# An antibody Fv at a lysine-bearing loop of DbpA

Let's begin with a lysine. It sits in a loop of our target, the ATP-dependent 23S rRNA helicase DbpA from Gammaproteobacteria, facing the VL domain of an antibody Fv. Nothing here has been measured: every structure and every change in binding comes from a model.

Here is the target: MIALHTGTPLEWVRATPLAGKATGVVPAAMVTLRIDGGKTDKLRPGDIVGALTGDAGLPAAAIGKIDVFARRSYVAVARGKADAALARLREGKIKNRRFRIQRI

And here is our starting design: VH: QVQLVQSGAEVKKPGASVKVSCKGSGYTFTENIIHWVRQAPGQRLEWIGEIWVDYEFAKYNQKFKGRVTLTVDISASTAYMELSSLRSEDTAVYYCARTPRAFSEYGLNYIWGQGTLVTVSS VL: DVVMTQSPLSLPVTPGEPASISCRSSQSLEDNDGGYYLNWYLQKPGQSPQLLIYGGSNRVSGVPDRFSGSGSGTDFTLKISRVEAEDVGVYYCMQYDFNPNTFGQGTKVEIK

Predicted starting complex, target first:
């Protein structure tokens, strides 16, 4: 049985999504949260995703780009989930530690 | 051309393990979330878990607690799902599917592998 | 787990006529910004599922415009304005707001 591939034309169109409304895919509005911790705290992107998505946390679809720097980290989240994300990171722990979190 | 090609059908005995591969081509493998979904005969689709390729982070359906492991081999552009302690009710077609991480906020799972039939029989 | 309930489970249709499939979730899939975390998939006979509608109402590029999605909160509908022979298969809704992601039972659309 030979596998069938069904998605090629759609992937090509999405490769240029910043052409505005030409792609037929509407970008979700994102906001950025800053975490006052980074590589010096041994944070990795997976630790931040785990903190946001664990248990009754955010869906994967609500989490965008994560950047981890020496002493600061940033995570993009869907605007409609931003209050939940902020509350979760402020009330919870990332890698068993608390960090100051702010919305930018 | 973007595609996901899965390993061939498997026949297993109860108690064994199975490891299904999902090889991607035609796209940047590291910028994706790979989902695993199964479909038992006559049953609805069932989400098993997802792996965030770059982040070494996997999230699982708790129903499979302790029996499933999702991994990736970035150099081979291949994702793996290993299911252990197999039971007859694990008989299903197993699919991998990708969501580009740049568009993960849209919840898009629109490139699927062809499926892998795993049969568990005594 | 969030329960997704589809209706009807079997839908025989005459070609050229409309079809409507209902999906209800046991919890709201709406975020604070009016977004919905619901997809529709079609699984044609012998094939893998393919995504048709994402976010409740957004048609994937390349999907014919006879397919439309609507709804809010817990109640969602997929409509096919004029069913064609290539539209046969099983349609699934899926929620992706809560872990685990969950699918409806499926609605088998077939030509009568």
């Amino acid at each position: 049985m030979i596998a069938l591939h069904t998605g090629t034309p759609l992937e090509w169109v999405r490769a240029t999504p910043l052409a505005g409304k030409a792609t037929g895919v509407v970008p979700a509005a994102m906001v950025t949260l800053r975490i006052d911790g980074g590589k010096t705290d041994k944070l990795r992107p997976g630790d931040i995703v785990g903190a946001l998505t664990g248990d009754a946390g955010l869906p994967a679809a609500a989490i965008g780009k994560i950047d981890v720097f020496a002493r600061r980290s940033y995570v993009a989240v869907a605007r409609g989930k931003a209050d939940a994300a902020l509350a979760r990171l402020r009330e919870g722990k990332i890698k068993n530690r608390r960090f100051r979190i702010q919305r930018i | 051309q973007v595609q996901l090609v899965q390993s061939g059908a498997e026949v297993k005995k109860p108690g064994a393990s199975v490891k299904v591969s999902c090889k991607g081509s035609g796209y940047t493998f590291t910028e994706n979330i790979i989902h695993w979904v199964r479909q038992a005969p006559g049953q609805r689709l069932e989400w098993i878990g997802e792996i965030w390729v770059d982040y070494e982070f996997a999230k699982y359906n708790q129903k499979f607690k302790g029996r499933v492991t999702l991994t990736v081999d970035i150099s081979a552009s291949t994702a793996y799902m290993e299911l252990s302690s197999l039971r007859s009710e694990d008989t299903a077609v197993y699919y991998c599917a990708r969501t580009p991480r740049a568009f993960s906020e849209y919840g898009l799972n629109y490139i699927w592998g062809q499926g892998t039939l795993v049969t568990v029989s005594s | 787990d969030v329960v997704m309930t589809q209706s009807p489970l079997s839908l025989p249709v005459t070609p050229g006529e409309p079809a409507s499939i209902s999906c209800r979730s046991s919890q709201s899939l709406e975020d604070n910004d009016g977004g919905y975390y619901l997809n529709w998939y079609l699984q044609k006979p012998g094939q893998s599922p393919q995504l048709l509608i994402y976010g409740g109402s957004n048609r994937v590029s390349g999907v014919p415009d006879r397919f439309s999605g609507s709804g809010s909160g817990t109640d969602f509908t997929l409509k096919i304005s004029r069913v064609e022979a290539e539209d046969v298969g099983v349609y699934y809704c899926m929620q992706y707001d809560f872990n685990p992601n969950t699918f409806g039972q499926g609605t088998k659309v077939e030509i009568k």

Numbering runs sequentially along each chain, without an antibody scheme, and binder residues carry the label VH or VL. Our lysine is target Lys81, which forms a salt bridge with VL Asp97. Nearby, VL Asp33 pairs with target Arg79, while aromatic side chains from CDR-H2 gather around target Val49. We compare each candidate with the working design, meaning the best one so far.

## CDR-H3 and its surroundings

Predicted affinity for the VH I111T variant stays about the same. VH Ile111 only grazes target Glu11, and threonine finds no lasting partner, so there is probably little at stake here. We keep isoleucine.

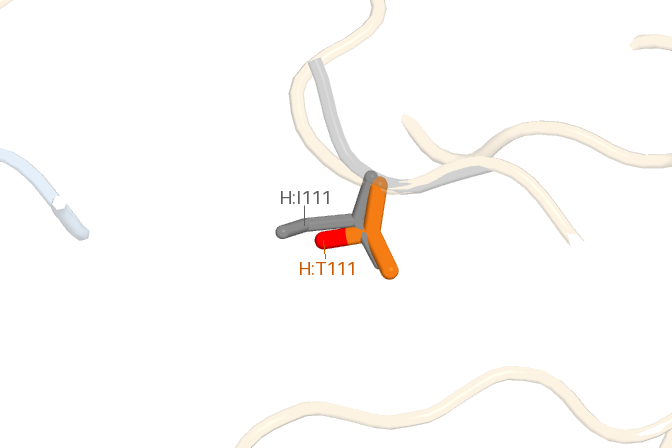
VH I111T, with the old side chain gray and the new one orange; target residues, blue in these close-ups, are here too distant to draw. Throughout, dashed lines are the polar contacts of just the one model drawn; the text follows the consensus of the predictions, so the two can differ.

In our computational screen, VH Y106E is predicted to strengthen binding. The tyrosine lies against target Pro27 and Ala28, whereas glutamate holds no steady contact. But the pose shifts, and VH Phe103 gains target Gly64 and Val77, so the benefit may be indirect. This becomes the working design.

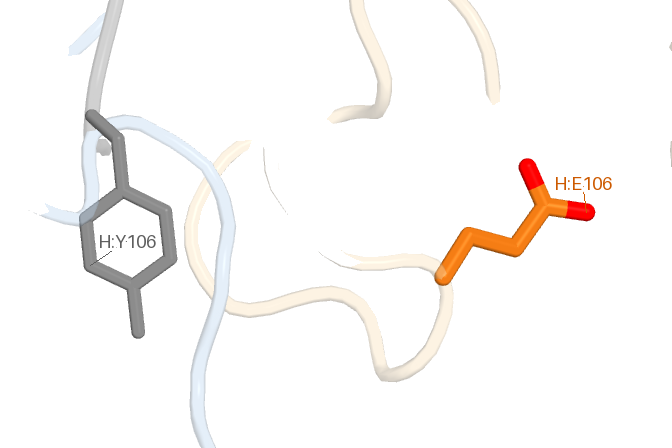
VH Y106E, with no target residue near enough to show.

Under VH F103W, the interface is expected to become weaker. Phenylalanine nestles among target Met30, Gly64, Ala76, Val77 and Ala78, a largely nonpolar patch of strands. Tryptophan reaches only target Gly64 and Lys65, suggesting that the larger ring fits the patch poorly.

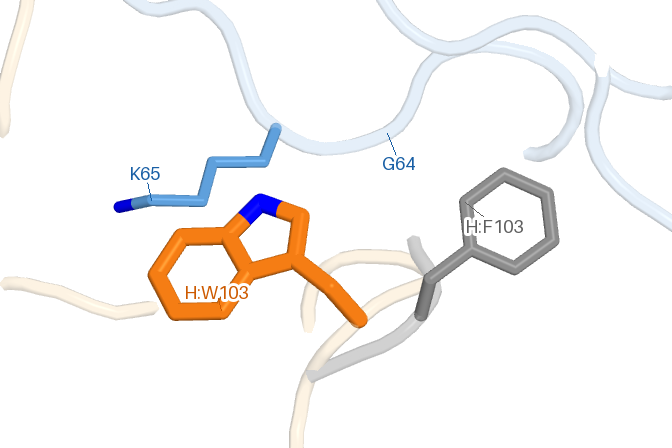
VH F103W beside target Gly64 and Lys65.

Predicted affinity for VH F103Y + VL D33Y goes down. VH Tyr103 touches target Met30 and Ala61 but leaves the rest of the patch. In CDR-L1, VL Tyr33 still leans on target Arg79, without the charge for a salt bridge, and VL Tyr37 loses target Ala61. Either substitution could be responsible, and we keep neither.

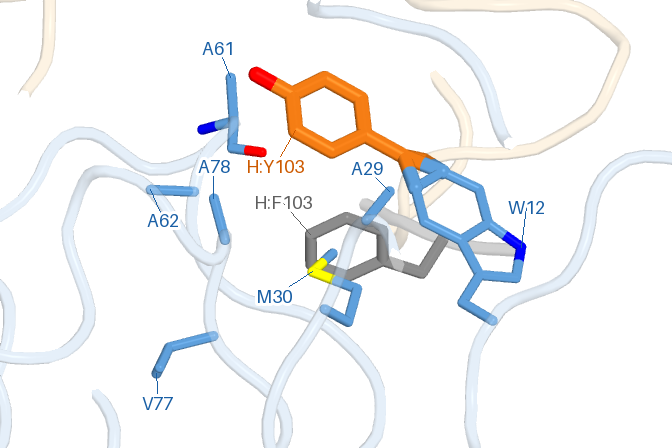
VH F103Y among target residues including Met30, Ala61, Val77 and Ala78.

## The VL loops around target Lys81

Our screen predicts that VL D97E, in CDR-L3, weakens binding. Glutamate preserves the salt bridge to target Lys81, yet the pose shifts and VH Phe103 loses target Val77 and Ala78. An extra methylene may be enough to disturb the fit elsewhere, even with the charge conserved.

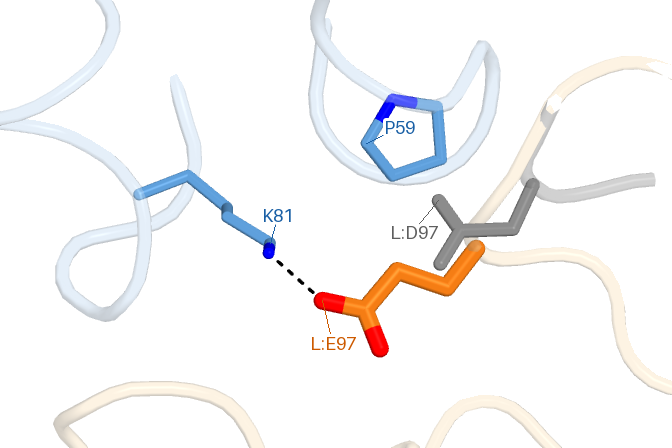
VL D97E with target Pro59 and Lys81.

Under VL D97L, the modelled interface becomes far weaker. Leucine cannot form the salt bridge, and the Fv adopts a different pose, with a backbone hydrogen bond from VL Leu97 to target Ala56. A polar partner for the lysine seems to help set the orientation.

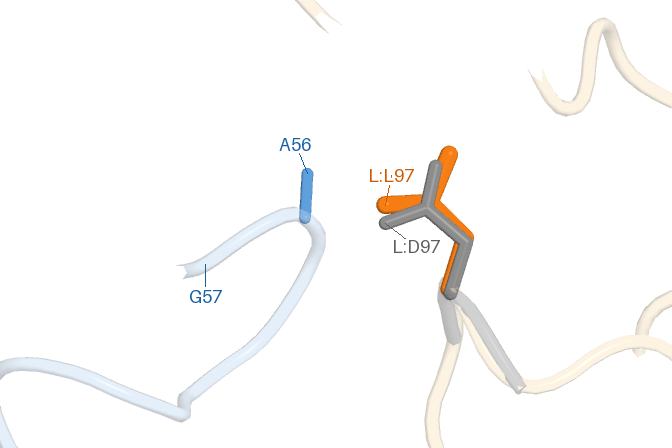
VL D97L with target Ala56 and Gly57.

Predicted affinity for VL D31R falls sharply. This CDR-L1 aspartate rests against target Gly80 and Lys81, while arginine makes no stable contact, plausibly because a basic loop repels it. VH Phe57 picks up target Gly46, but VH Phe103 loses much of its patch.

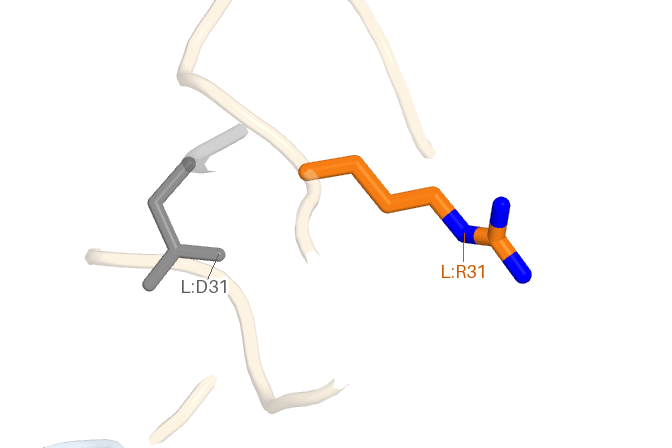
VL D31R, with no target residue within drawing range.

In the screen, VH E56D + VL D97N is predicted to leave binding roughly unchanged. VH position 56, in CDR-H2, has no steady target contact in either form. VL Asn97 replaces the salt bridge with a hydrogen bond to target Lys81, while VH Phe103 loses target Val77 and Ala78.

The same loss accompanies VL D97E, so it cannot alone explain that result. A short polar side chain may matter more than charge at VL position 97, though the paired substitution clouds the inference. The working design stays as it is.

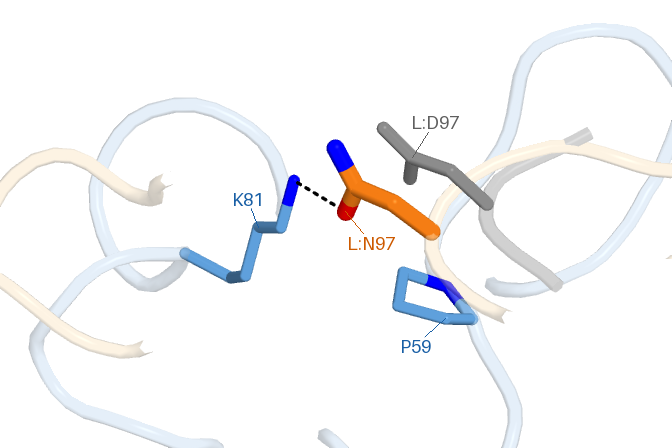
VL D97N with target Pro59 and Lys81.

## Across CDR-L1, CDR-H2 and CDR-H3

Under VH S104R + VL G34L, the interface is predicted to become much weaker. Neither serine nor arginine at this CDR-H3 position engages the target steadily. In CDR-L1, leucine just brushes target Ala78, where glycine has no partner. Meanwhile VL Asp31 loses target Gly80 and Lys81, and VH Phe103 loses target Val77. Both loops seem disturbed, and we cannot separate the causes.

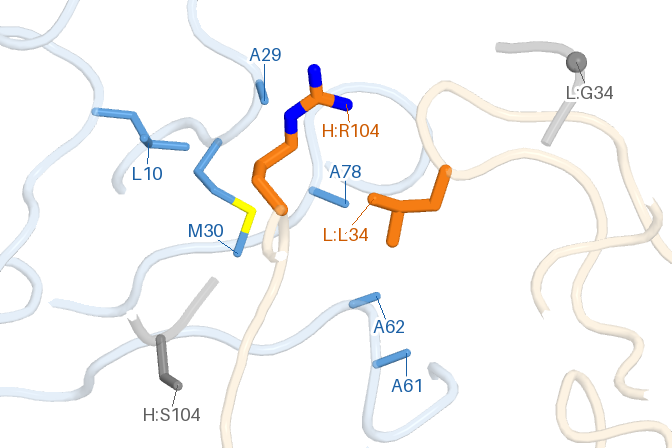
VH S104R + VL G34L with target residues including Met30, Ala61 and Ala78.

Computed affinity for VH F57R goes down. Arginine touches target Val49 and Gly50, just as the CDR-H2 phenylalanine does, but the overall pose is different. Those contacts do not explain the drop; perhaps a nonpolar ring suits this helix surface better than a flexible, charged chain.

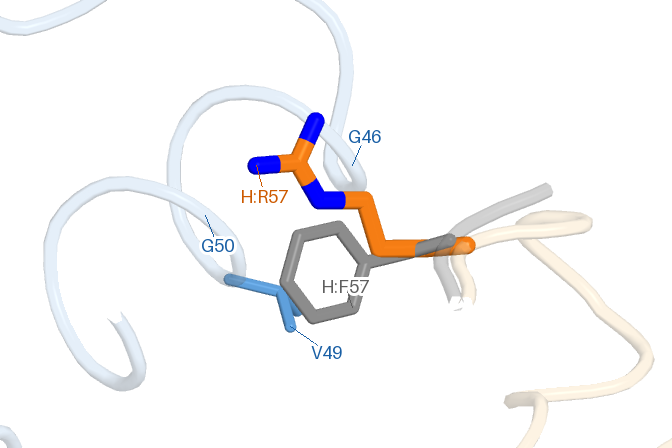
VH F57R against target Gly46, Val49 and Gly50.

The screen predicts that VL G34A greatly weakens binding. Neither residue holds on to the target. VL Glu30 gains a salt bridge to target Lys81, but VL Asp31 loses target Gly80, and VH Phe103 loses target Gly64 and Val77. When one methyl group costs so much, we suspect tight space or a backbone shape that needs glycine.

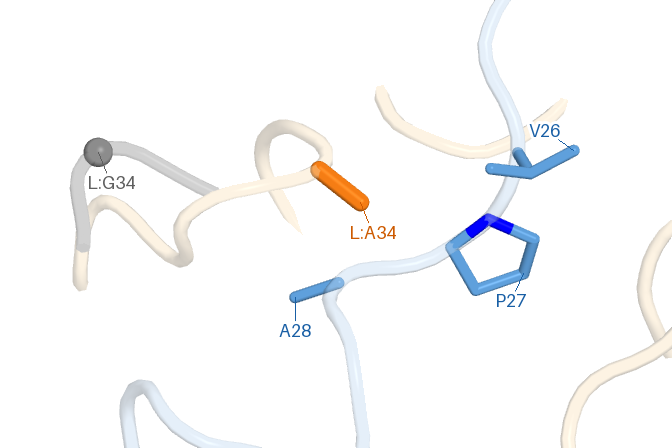
VL G34A with target Val26, Pro27 and Ala28.

Under VL G34V, the interface is expected to become far weaker. The model cannot place this complex reliably, so we have no new contacts to interpret. Still, a branched valine would be awkward in a loop that depends on glycine's small size or flexibility.

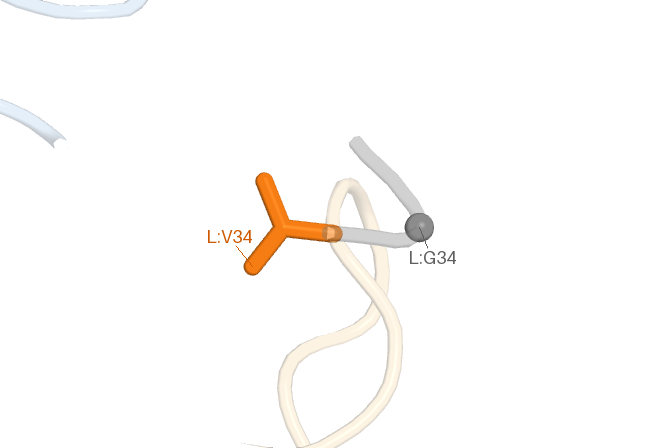
VL G34V, with no target residue close enough to appear.

Predicted affinity for VH G107L drops. Neither glycine nor leucine at this CDR-H3 position makes lasting target contact, yet the Fv docks differently. Direct contacts offer no explanation, though leucine may reshape the loop. Our working design still carries only VH Y106E.

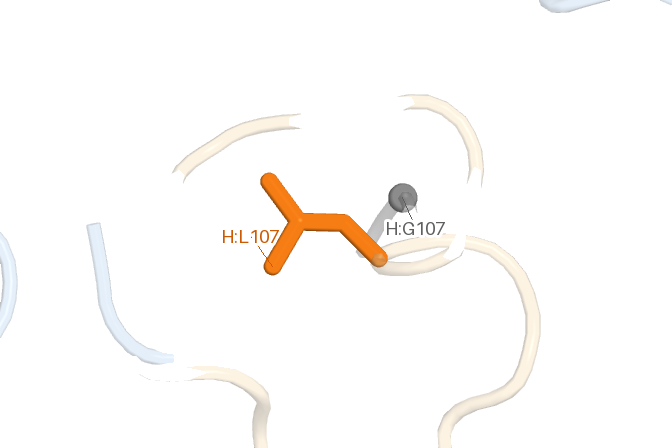
VH G107L, with no target residue near enough to draw.

## CDR-H3 with CDR-L2 and CDR-H1

In our screen, VH R101I + VL N58Y is predicted to strengthen binding. In CDR-H3, VH Arg101 lies against target Gly64 and Lys65, and isoleucine retains only the glycine contact. In CDR-L2, VL Asn58 has no steady partner, whereas tyrosine reaches target Leu18. Removing a positive charge beside a lysine could help, as could covering a leucine with a ring, but neither is tested alone. Both substitutions join the working design.

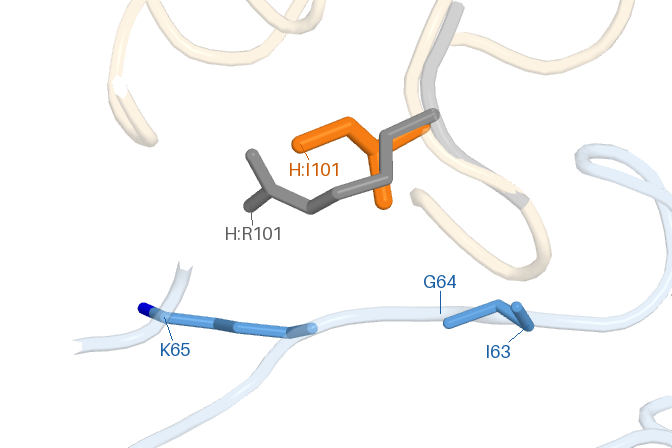
VH R101I beside target Ile63, Gly64 and Lys65.

Under VH E31Y + VH A102K, the modelled interface becomes far weaker. In CDR-H1, tyrosine settles against target Lys65, which glutamate only skims. VH Ala102 lightly touches target Ala60, Ala61 and Ile63 through Lys65; lysine, in a different pose, makes glancing contacts that extend to target Ala28 and Met30. Crowding or less favorable charge near target Lys65 could contribute, and we keep neither substitution.

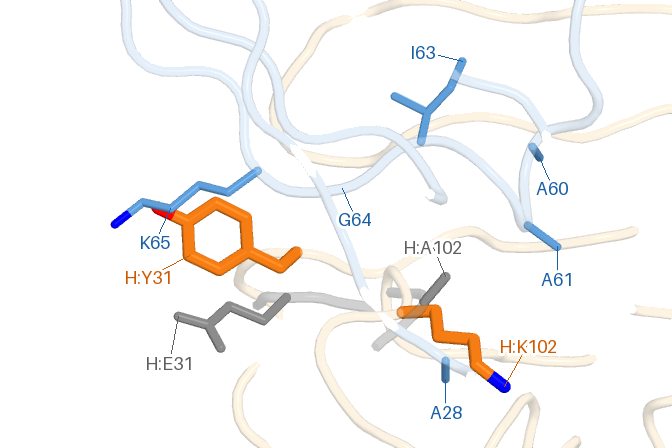
VH E31Y + VH A102K with target residues including Ala61, Gly64 and Lys65.

Predicted affinity for VH Y110F goes down. In the working design, this CDR-H3 tyrosine rests on target Ala3, and phenylalanine loses that contact. VH Phe103 also loses target Ala76 and Val77, and VL Tyr58 loses target Leu18. The hydroxyl may help position the loop, although it shows no hydrogen bond to the target. We keep tyrosine.

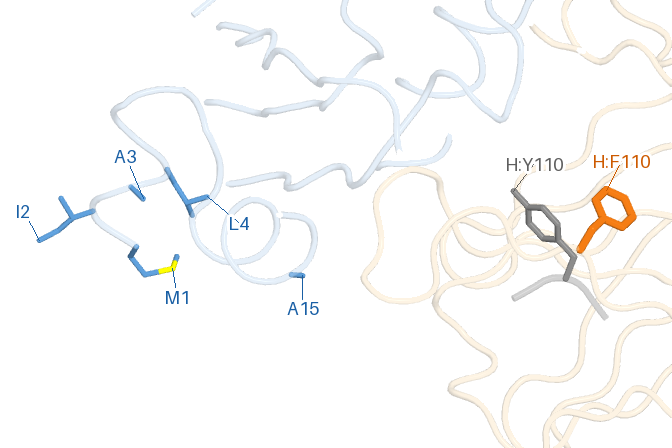
VH Y110F with target Met1, Ile2, Ala3, Leu4 and Ala15.

## The whole interface

The best design overall carries VH R101I + VH Y106E + VL N58Y. It is predicted to bind far better than the start, and its interface is modelled with confidence.

Here is its sequence: VH: QVQLVQSGAEVKKPGASVKVSCKGSGYTFTENIIHWVRQAPGQRLEWIGEIWVDYEFAKYNQKFKGRVTLTVDISASTAYMELSSLRSEDTAVYYCARTPIAFSEEGLNYIWGQGTLVTVSS VL: DVVMTQSPLSLPVTPGEPASISCRSSQSLEDNDGGYYLNWYLQKPGQSPQLLIYGGSYRVSGVPDRFSGSGSGTDFTLKISRVEAEDVGVYYCMQYDFNPNTFGQGTKVEIK

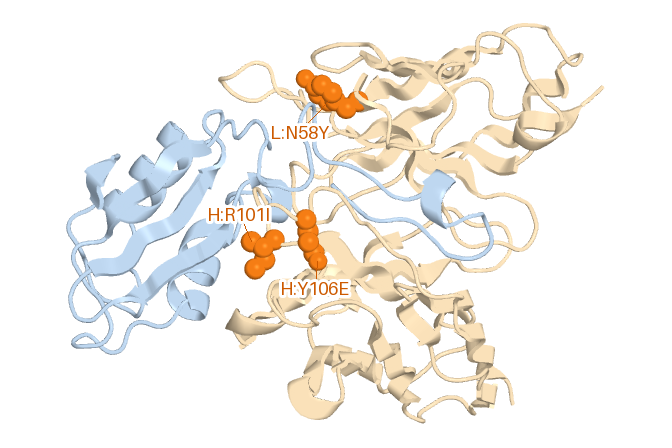
The final complex, with the target pale blue, the binder pale orange and side chains that differ from the start as orange spheres.

So what does this target want? At its basic loop, the predictions favor short polar partners: aspartate at VL position 31, and aspartate or possibly asparagine at VL position 97, with VL Asp33 pairing with target Arg79. On its nonpolar surfaces, they favor VH Phe103 over the strands, VH Phe57 against the helix and VH Tyr110 near the amino terminus. VH Trp52 and VH Tyr55 also cover the helix, though no candidate tests them.

The predictions further favor VH Glu106, and VH Ile101 together with VL Tyr58. They argue against a larger ring at VH position 103, arginine at VL position 31 or VH position 57, and a longer or nonpolar side chain at VL position 97. And they favor leaving VH Gly107 and especially VL Gly34 alone, even though neither holds the target directly.